Scientist: The target is a bacterial DUF6036 domain-containing protein. Its site combines helix, strand and loop, and the design facing it is a 63-residue minibinder with two helices.

Target sequence: MFRALEAAKVRYLVVGGVAVVLHGHLRFTADLDLVVQLEETNVRNAITALQALGFNPRAPVDPMELADAATRRSWIRDKGLTVFSLWSVEMPGTEVDLFVEEPFDFDDADTRAISADLGGIVVRVVGRDDLIAMKRAVGRPKDLEDAAVLTSLSEHDE

Starting binder: MRFRGAPPSPARAAREARFEPAFERFLPRFLRHVRARGGALARLPRVELYKIATILFILAESP

Co-folded model of the target and the binder:
Amino acid sequence: MFRALEAAKVRYLVVGGVAVVLHGHLRFTADLDLVVQLEETNVRNAITALQALGFNPRAPVDPMELADAATRRSWIRDKGLTVFSLWSVEMPGTEVDLFVEEPFDFDDADTRAISADLGGIVVRVVGRDDLIAMKRAVGRPKDLEDAAVLTSLSEHDE
Amino acid sequence: MRFRGAPPSPARAAREARFEPAFERFLPRFLRHVRARGGALARLPRVELYKIATILFILAESP
């Protein structure tokens, strides 16, 4: 997956539980949360790459509709949608969740992001401070726990 | 800046409960395999190997 996104020059950032693990809070997480830059060409390239890998939408829609801003606005307004979910038979325990709105200014957050080299797999990851802010904004007990641990780790990095 | 505000779905919680035991079995097998093969991965701290194991488990990919 990540090799295909990189080959297609897709701009994305890993967020959520995987980003928490990649920043050093080791805990089990099963789902992959991505912020894909919501520029139309970038979204089309992301969806093309994911479809070629056998990812299918959870909802009964053409996943290429995610590239259309008016369609995303209607999903948010009419259905309260926050993520567009994809699944694959090759990853039966995992859901790939794409944000239907950018939770930050993507270009700005990208300047703070990191590249994680994980045994030859390069993964773009949201910056630690942006991840903490996202967790605090969600505010559930688990998310506040993640934020607290990530904050503690940044105090020890020096 | 707008953040994801919805609570986790029951389906996400159910998937995590279902697959966490499989990850608990996968992780020690992965660590033994890396140690047996040696090389650059075997020299990494456990924290870094955990990160790699997480990605490999989620994506069903090999290093």

How does the binder sit?

Colleague: Its first helix lies across target Phe28 and points arginines at an acidic patch around Asp31. Its second covers nonpolar target residues including Phe2, Val21, Leu26 and Leu118. All the structures and binding outcomes here are computed predictions, not measurements.

Scientist: Call the best design at any point the reference, with each trial made from it and compared with it. What does Phe57Leu, in the binder's second helix, do?

Colleague: The calculation strongly disfavors it. Binder Phe57 rests against target Phe28, and with leucine there is no reliable model of the complex. Leucine is still nonpolar, so the ring's size or flat shape may be what counts.

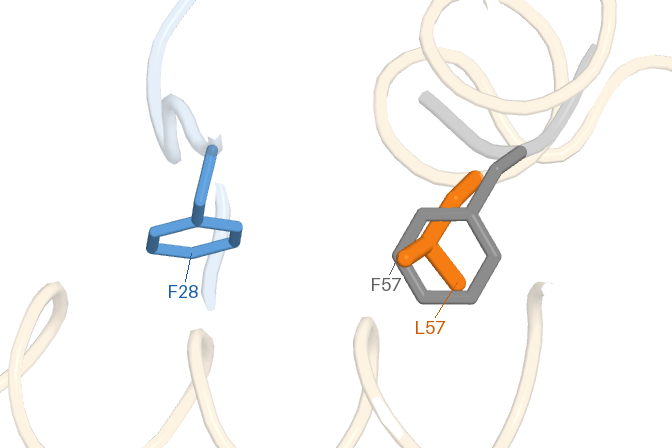
Phe57Leu, with the old side chain in gray, the new one in orange and target Phe28 in blue. Each close-up shows one of several predicted models, with close polar atoms joined by dashes; a bond that most other predictions lack is treated as absent in the text.

Scientist: What about Phe3Trp in the opening loop, together with Ile52Phe in the second helix?

Colleague: That pair is disfavored. In the reference, Phe3 lies against target Pro103, Ala133, Met134 and Ala137, while Ile52 meets target Leu118. Both mutations add bulk and could crowd the interface, but the variant's placement is uncertain and neither can be singled out.

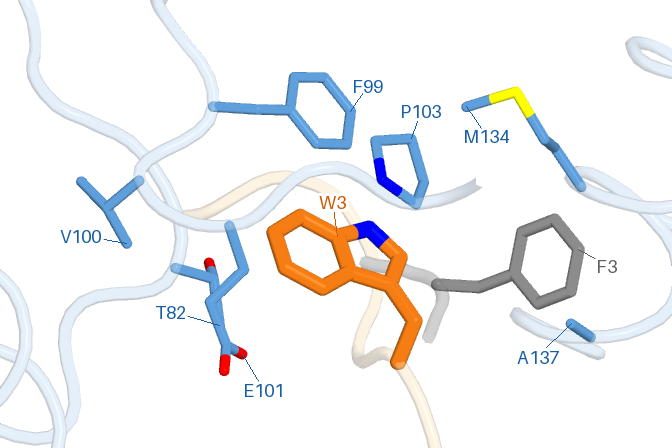
Phe3Trp, with target residues including Pro103, Met134 and Ala137.

Scientist: And Phe19Arg, in the first helix?

Colleague: It is also disfavored. Phe19 covers Pro92 and Gly93 in a target loop, whereas the arginine variant cannot be placed with confidence. A charged side chain may be costly on that uncharged surface.

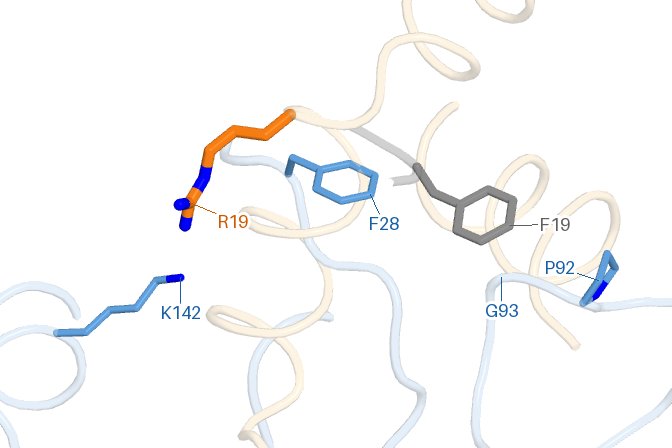
Phe19Arg laid onto the earlier design's pose, with target Phe28, Pro92, Gly93 and Lys142.

Scientist: How does Thr54Asn fare in the second helix?

Colleague: It is disfavored by a wide margin. Thr54 touches target Val21, and no dependable arrangement emerges with asparagine. Threonine has a methyl group that suits a valine neighbor, which the more polar amide probably cannot replace.

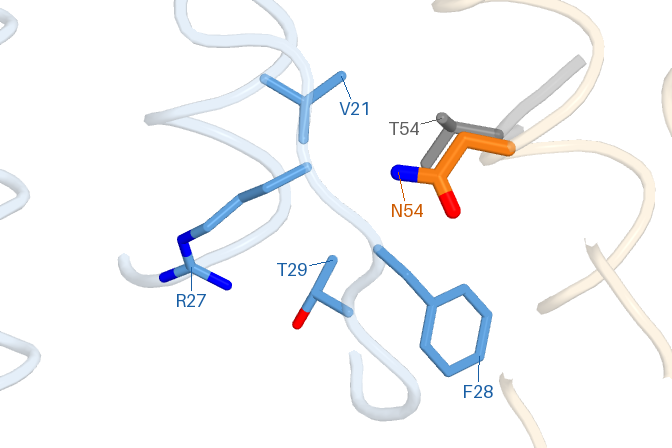
Thr54Asn, with target Val21, Arg27, Phe28 and Thr29.

Scientist: What happens with Ala60Gly, just past that helix?

Colleague: The calculation favors it, and it becomes the reference. Alanine only grazes target Glu90; glycine grazes Glu90 and Met91, while binder Phe3 loses target Met134. Those contacts hardly explain the gain, though glycine might let the backbone leave the helix more comfortably.

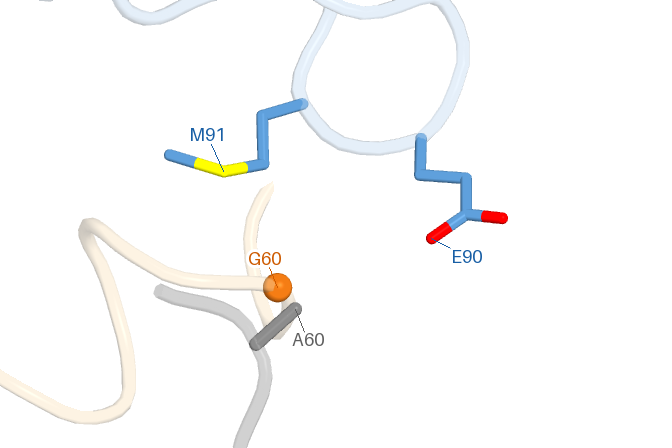
Ala60Gly, with target Glu90 and Met91.

Scientist: With Gly60 in place, what comes of Phe3Tyr plus Ile55Thr?

Colleague: They are strongly disfavored. Phe3 now sits against target Trp75, Lys79 and Leu81, and Ile55, in the second helix, against target Phe2 and Leu118. Each mutation puts a hydroxyl on a nonpolar contact, which may be costly to bury. With no trustworthy pose for the pair, either could be responsible.

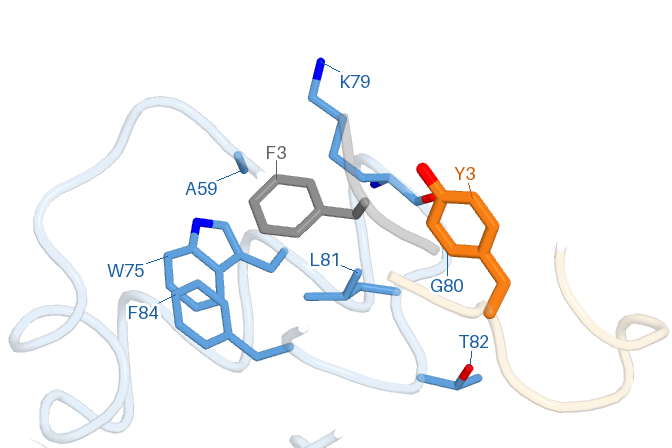
Phe3Tyr laid onto the earlier design's pose, with target residues including Trp75, Lys79 and Leu81.

Scientist: And Glu20Asp, in the first helix?

Colleague: The calculation heavily disfavors it. Glu20 leans on target Phe28, and the aspartate variant has no well-defined placement. The charge is unchanged, which suggests that glutamate's extra methylene matters, either for reaching the ring or for supporting the helix.

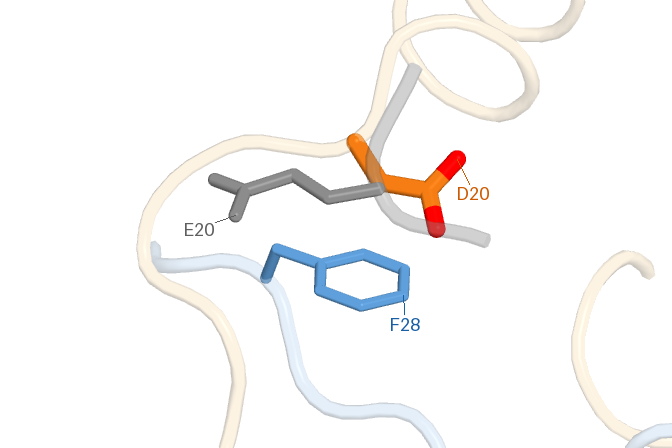
Glu20Asp, with target Phe28.

Scientist: Suppose Glu20Val is combined with Ile58Phe in the second helix?

Colleague: That is strongly disfavored too. The reference has Glu20 on target Phe28, and Ile58 among target Thr29, Ala30 and Thr94, with a backbone hydrogen bond to Thr94. The variant gives no reliable pose. Valine could be too short, phenylalanine too bulky, or both.

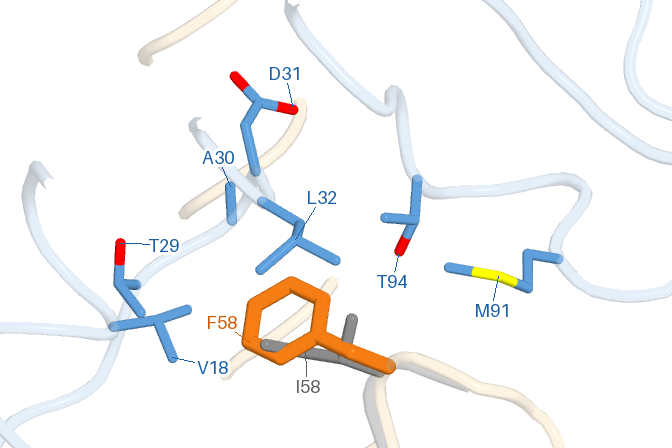
Ile58Phe, with target residues including Thr29, Ala30 and Thr94.

Scientist: What about Phe19Met with Ile58Leu?

Colleague: This pair is favored, and both mutations enter the reference. Where Phe19 touched only target Gly93 after the glycine change, Met19 also reaches Phe28 and Ala30. Leu58 keeps isoleucine's contacts and adds target Leu32.

The binder shifts as well. Its Arg15 gains target Gly93, its Glu16 leaves target Phe28, and its Arg12 loses packing against target Asp31 and a salt bridge to Asp33. A flexible chain at 19 and different branching at 58 may fit these loops better, but their contributions are not separated here.

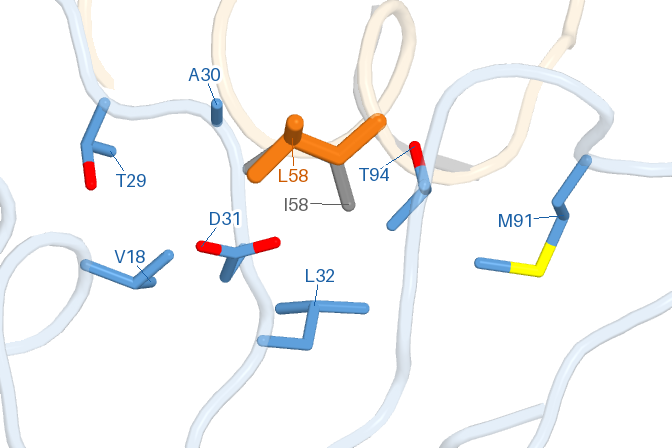
Ile58Leu, with target residues including Thr29, Ala30, Leu32 and Thr94.

Scientist: How does Ile55Arg compare with that reference?

Colleague: It is disfavored by a large margin. Ile55 nestles against target Phe2 and Leu118, and with arginine the complex cannot be modeled confidently. A long, charged side chain probably suits that oily patch poorly.

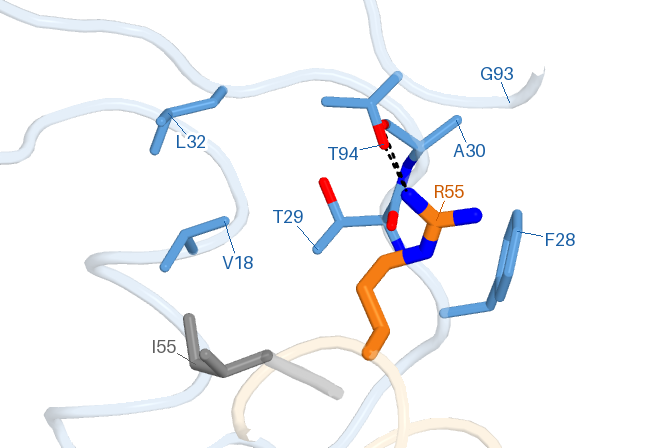
Ile55Arg, with target residues including Val18, Phe28, Leu32 and Thr94.

Scientist: And Val47Phe, earlier in the same helix?

Colleague: The calculation has no real preference, so valine stays. Val47 packs against target Leu26, which phenylalanine merely brushes, and binder Arg4 gains a contact with target Thr82. The larger side chain seems to add nothing useful.

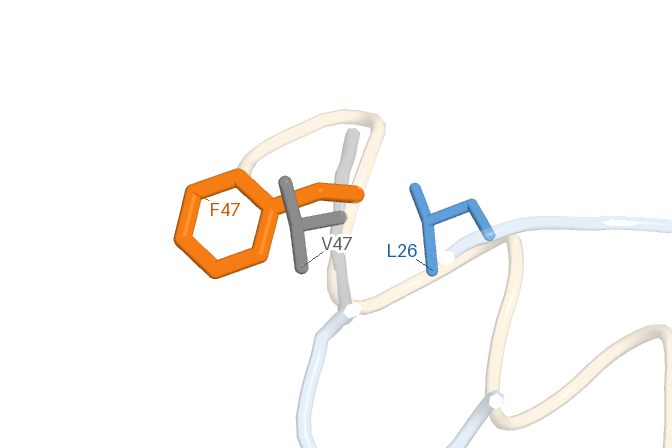
Val47Phe, with target Leu26.

Scientist: What do Ala11Arg and Lys51Ala do, one in each helix?

Colleague: Together they are strongly disfavored. Ala11 has no steady partner, but Arg11 brings its positive charge near target Arg58. Ala51 still touches target Leu22 and adds Leu118, yet loses lysine's hydrogen bond to the Leu22 backbone. Binder Thr54, Ile55 and Leu58 each lose a contact, although Arg15 gains a hydrogen bond to the backbone of target Ala30. Repulsion and a loosened second helix are both plausible causes.

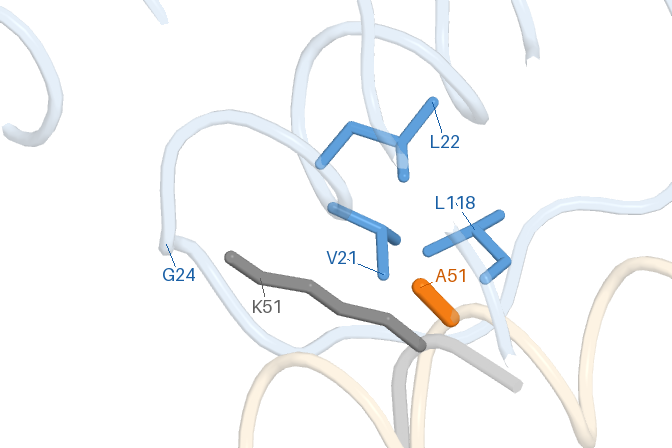
Lys51Ala, with target Val21, Leu22, Gly24 and Leu118.

Scientist: What about Met1Ile at the start of the chain, with Val47Gly?

Colleague: They are neither favored nor disfavored, and the reference stands. Binder Met1 skims target Val83, while isoleucine has no lasting contact. Gly47 hardly reaches target Leu26, but binder Lys51 now packs there, and Tyr50 gains a hydrogen bond to the backbone of target Phe28. Those gains may offset the missing valine.

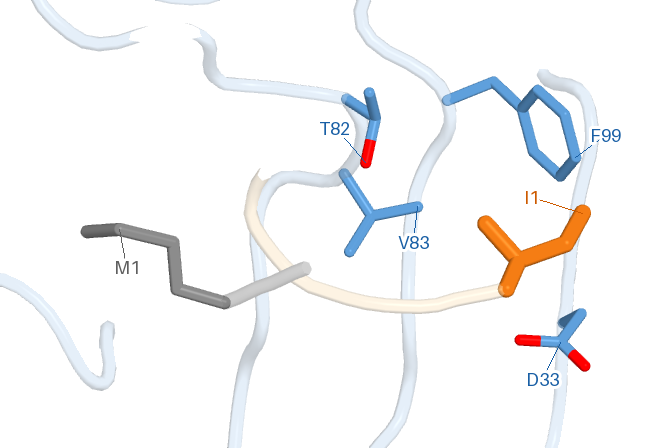
Met1Ile, with the old binder laid onto the new pose and target Asp33, Thr82, Val83 and Phe99 drawn.

Scientist: And Met1Val with Tyr50Lys?

Colleague: The calculation strongly disfavors that combination. Val1 loses the faint touch on target Val83. In the second helix, Tyr50 spans target Val21, Leu26 and Arg27, whereas lysine keeps only Leu26. Binder Arg12 and Glu16 regain earlier contacts, but Arg15 and Leu58 each lose one. Removing the broad ring is the likelier cause, though it is not tested alone.

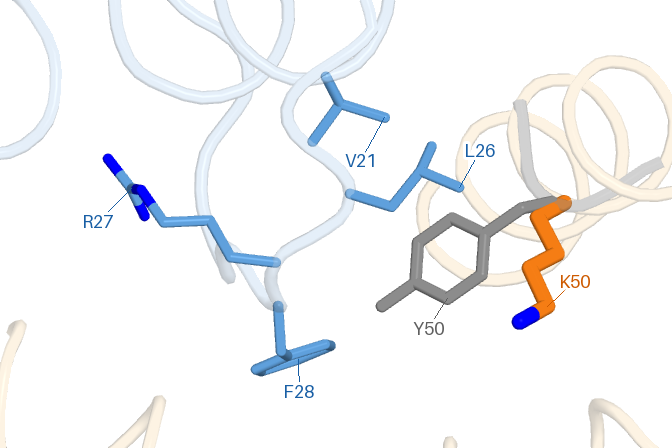
Tyr50Lys, with target Val21, Leu26, Arg27 and Phe28.

Scientist: How about Arg4His in the opening loop and Glu16Asp in the first helix?

Colleague: The result is about even, so neither is kept. Either residue at 4 just grazes target Thr82. Glu16 packs against target Ala30 but lies near the like charge of Asp31; Asp16 only brushes target Phe28 and Ala30, and binder Met19 loses Ala30. Less repulsion may balance less packing.

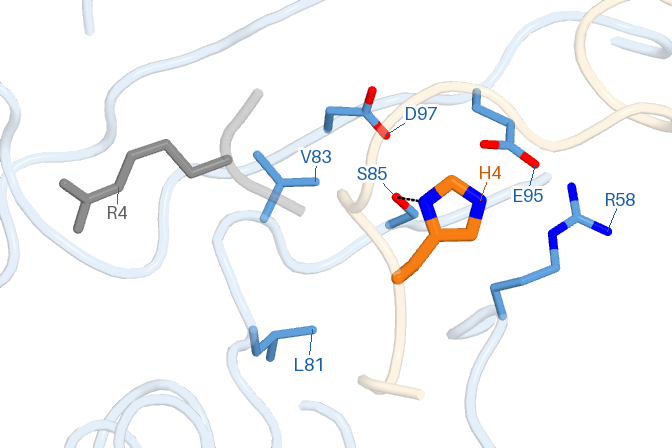
Arg4His, with the old binder laid onto the new pose and target residues including Leu81, Val83 and Glu95.

Scientist: What happens with Glu16Phe and Met19Gln, a helical turn apart?

Colleague: The calculation favors them, and both are carried forward. Phe16 spreads over target Phe28, Thr29, Ala30 and Asp31, replacing an acid that sat beside another acid. Gln19 keeps target Phe28 and Gly93 but gives up Ala30. Binder Arg15 gains a hydrogen bond to the Ala30 backbone, while Leu58 loses target Thr29. Wider packing without the repulsion is a reasonable explanation, but the credit belongs to the pair.

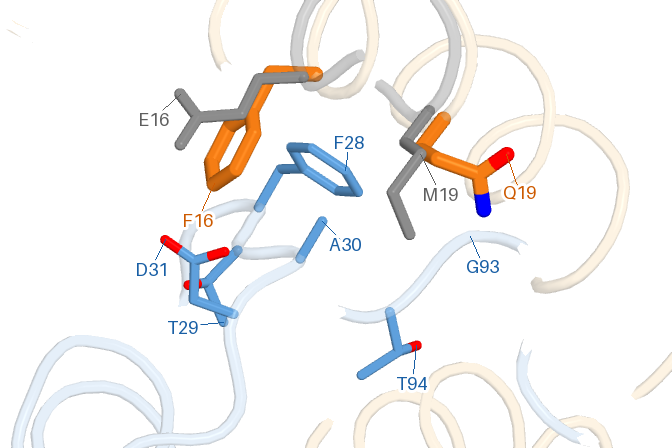
Met19Gln and Glu16Phe, with target residues including Phe28, Thr29, Ala30, Asp31 and Gly93.

Scientist: On that background, what does Phe57His do?

Colleague: It is heavily disfavored. Phe57 now touches target Phe28 only lightly, histidine has no steady contact, and binder Phe16 loses target Thr29. These changes seem small for such a penalty. Since leucine also fares badly here, a large nonpolar ring may help hold the binder's own shape.

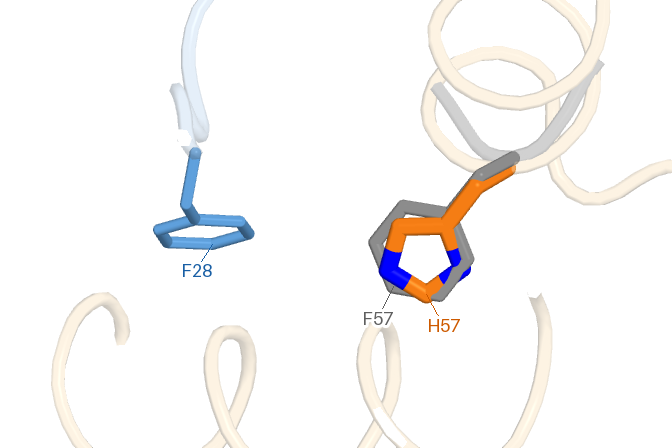
Phe57His, with target Phe28.

Scientist: And Glu24Asp in the first helix, with Leu58Ile?

Colleague: That pair is disfavored. Neither acid at 24 steadily touches the target. Ile58 keeps target Ala30 and the backbone hydrogen bond, but packs against Thr29 instead of Thr94. Binder Arg12 gains salt bridges to target Glu95 and Asp97, while Ala6 and Arg15 lose hydrogen bonds to target Arg140 and Ala30, respectively. This fits a preference for leucine at 58, although aspartate could also weaken the first helix.

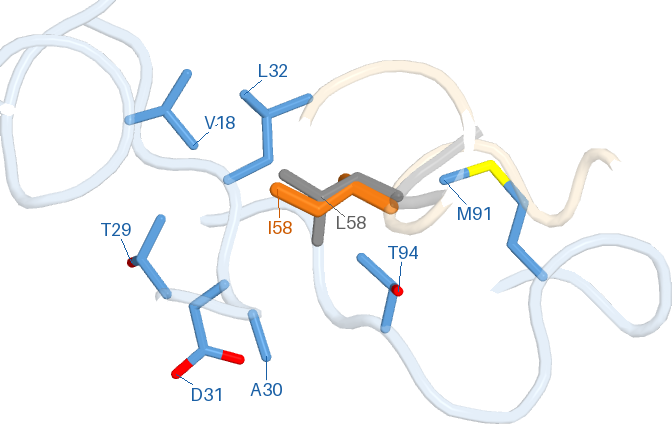
Leu58Ile, with target residues including Thr29, Ala30 and Thr94.

Scientist: What about Arg15Met, in the first helix?

Colleague: The calculation disfavors it. Arg15 forms salt bridges with target Asp31 and Glu95 and hydrogen bonds to the backbones of Ala30 and Gly93. Methionine retains only the packing against Gly93. Binder Arg12 picks up Glu95, but the opening loop loses links to target Asp33, Thr82 and Arg140. This acidic spot appears to need arginine's charged, hydrogen-bonding tip.

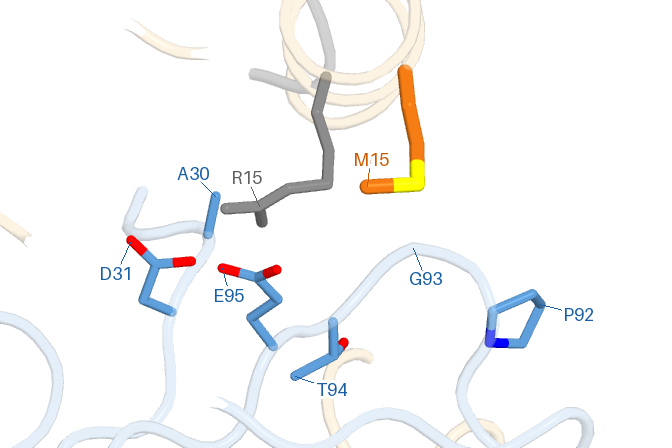
Arg15Met, with target residues including Ala30, Asp31, Gly93 and Glu95.

Scientist: Which design comes out best overall?

Colleague: The one carrying Glu16Phe, Phe19Gln (by way of methionine), Ile58Leu and Ala60Gly. The calculation strongly favors it over the start, and its interface is predicted with confidence.

Final binder: MRFRGAPPSPARAARFARQEPAFERFLPRFLRHVRARGGALARLPRVELYKIATILFLLGESP

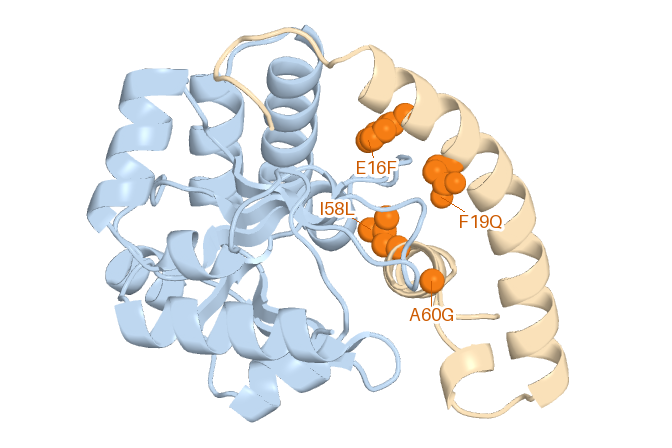
The final complex, with the target in pale blue, the binder in pale orange and side chains that differ from the start as orange spheres.

Scientist: So what does this target want from a binder?

Colleague: The predictions favor close packing around the target loop from Phe28 to Asp31. Binder Phe16, Gln19, Glu20 and Phe23 gather around Phe28, and Leu58 fits against target Ala30 and Thr94. Position 19 accepts flexible, uncharged side chains, though methionine and glutamine each arrive with another mutation. The target's acidic patch suits positive charge, supplied by binder Arg2, Arg12 and Arg15, of which only Arg15 is tested.

Along the second helix, the favored designs keep Tyr50 and Thr54 against target Val21, Lys51 bonded to the backbone of target Leu22, and aliphatic side chains at 52, 55 and 59 over the target's Phe2 and Leu118 patch. Phenylalanine is preferred at 57 despite its light contact, as is glycine at 60, while position 47 seems tolerant.

The predictions argue against arginine at 19 or 55, a shorter acid at 20, asparagine at 54, leucine or histidine at 57, and methionine at 15. With less certainty, because the mutations come in pairs, they also discourage extra bulk at 52 or 58, losing Tyr50 or Lys51, and placing positive charge beside target Arg58.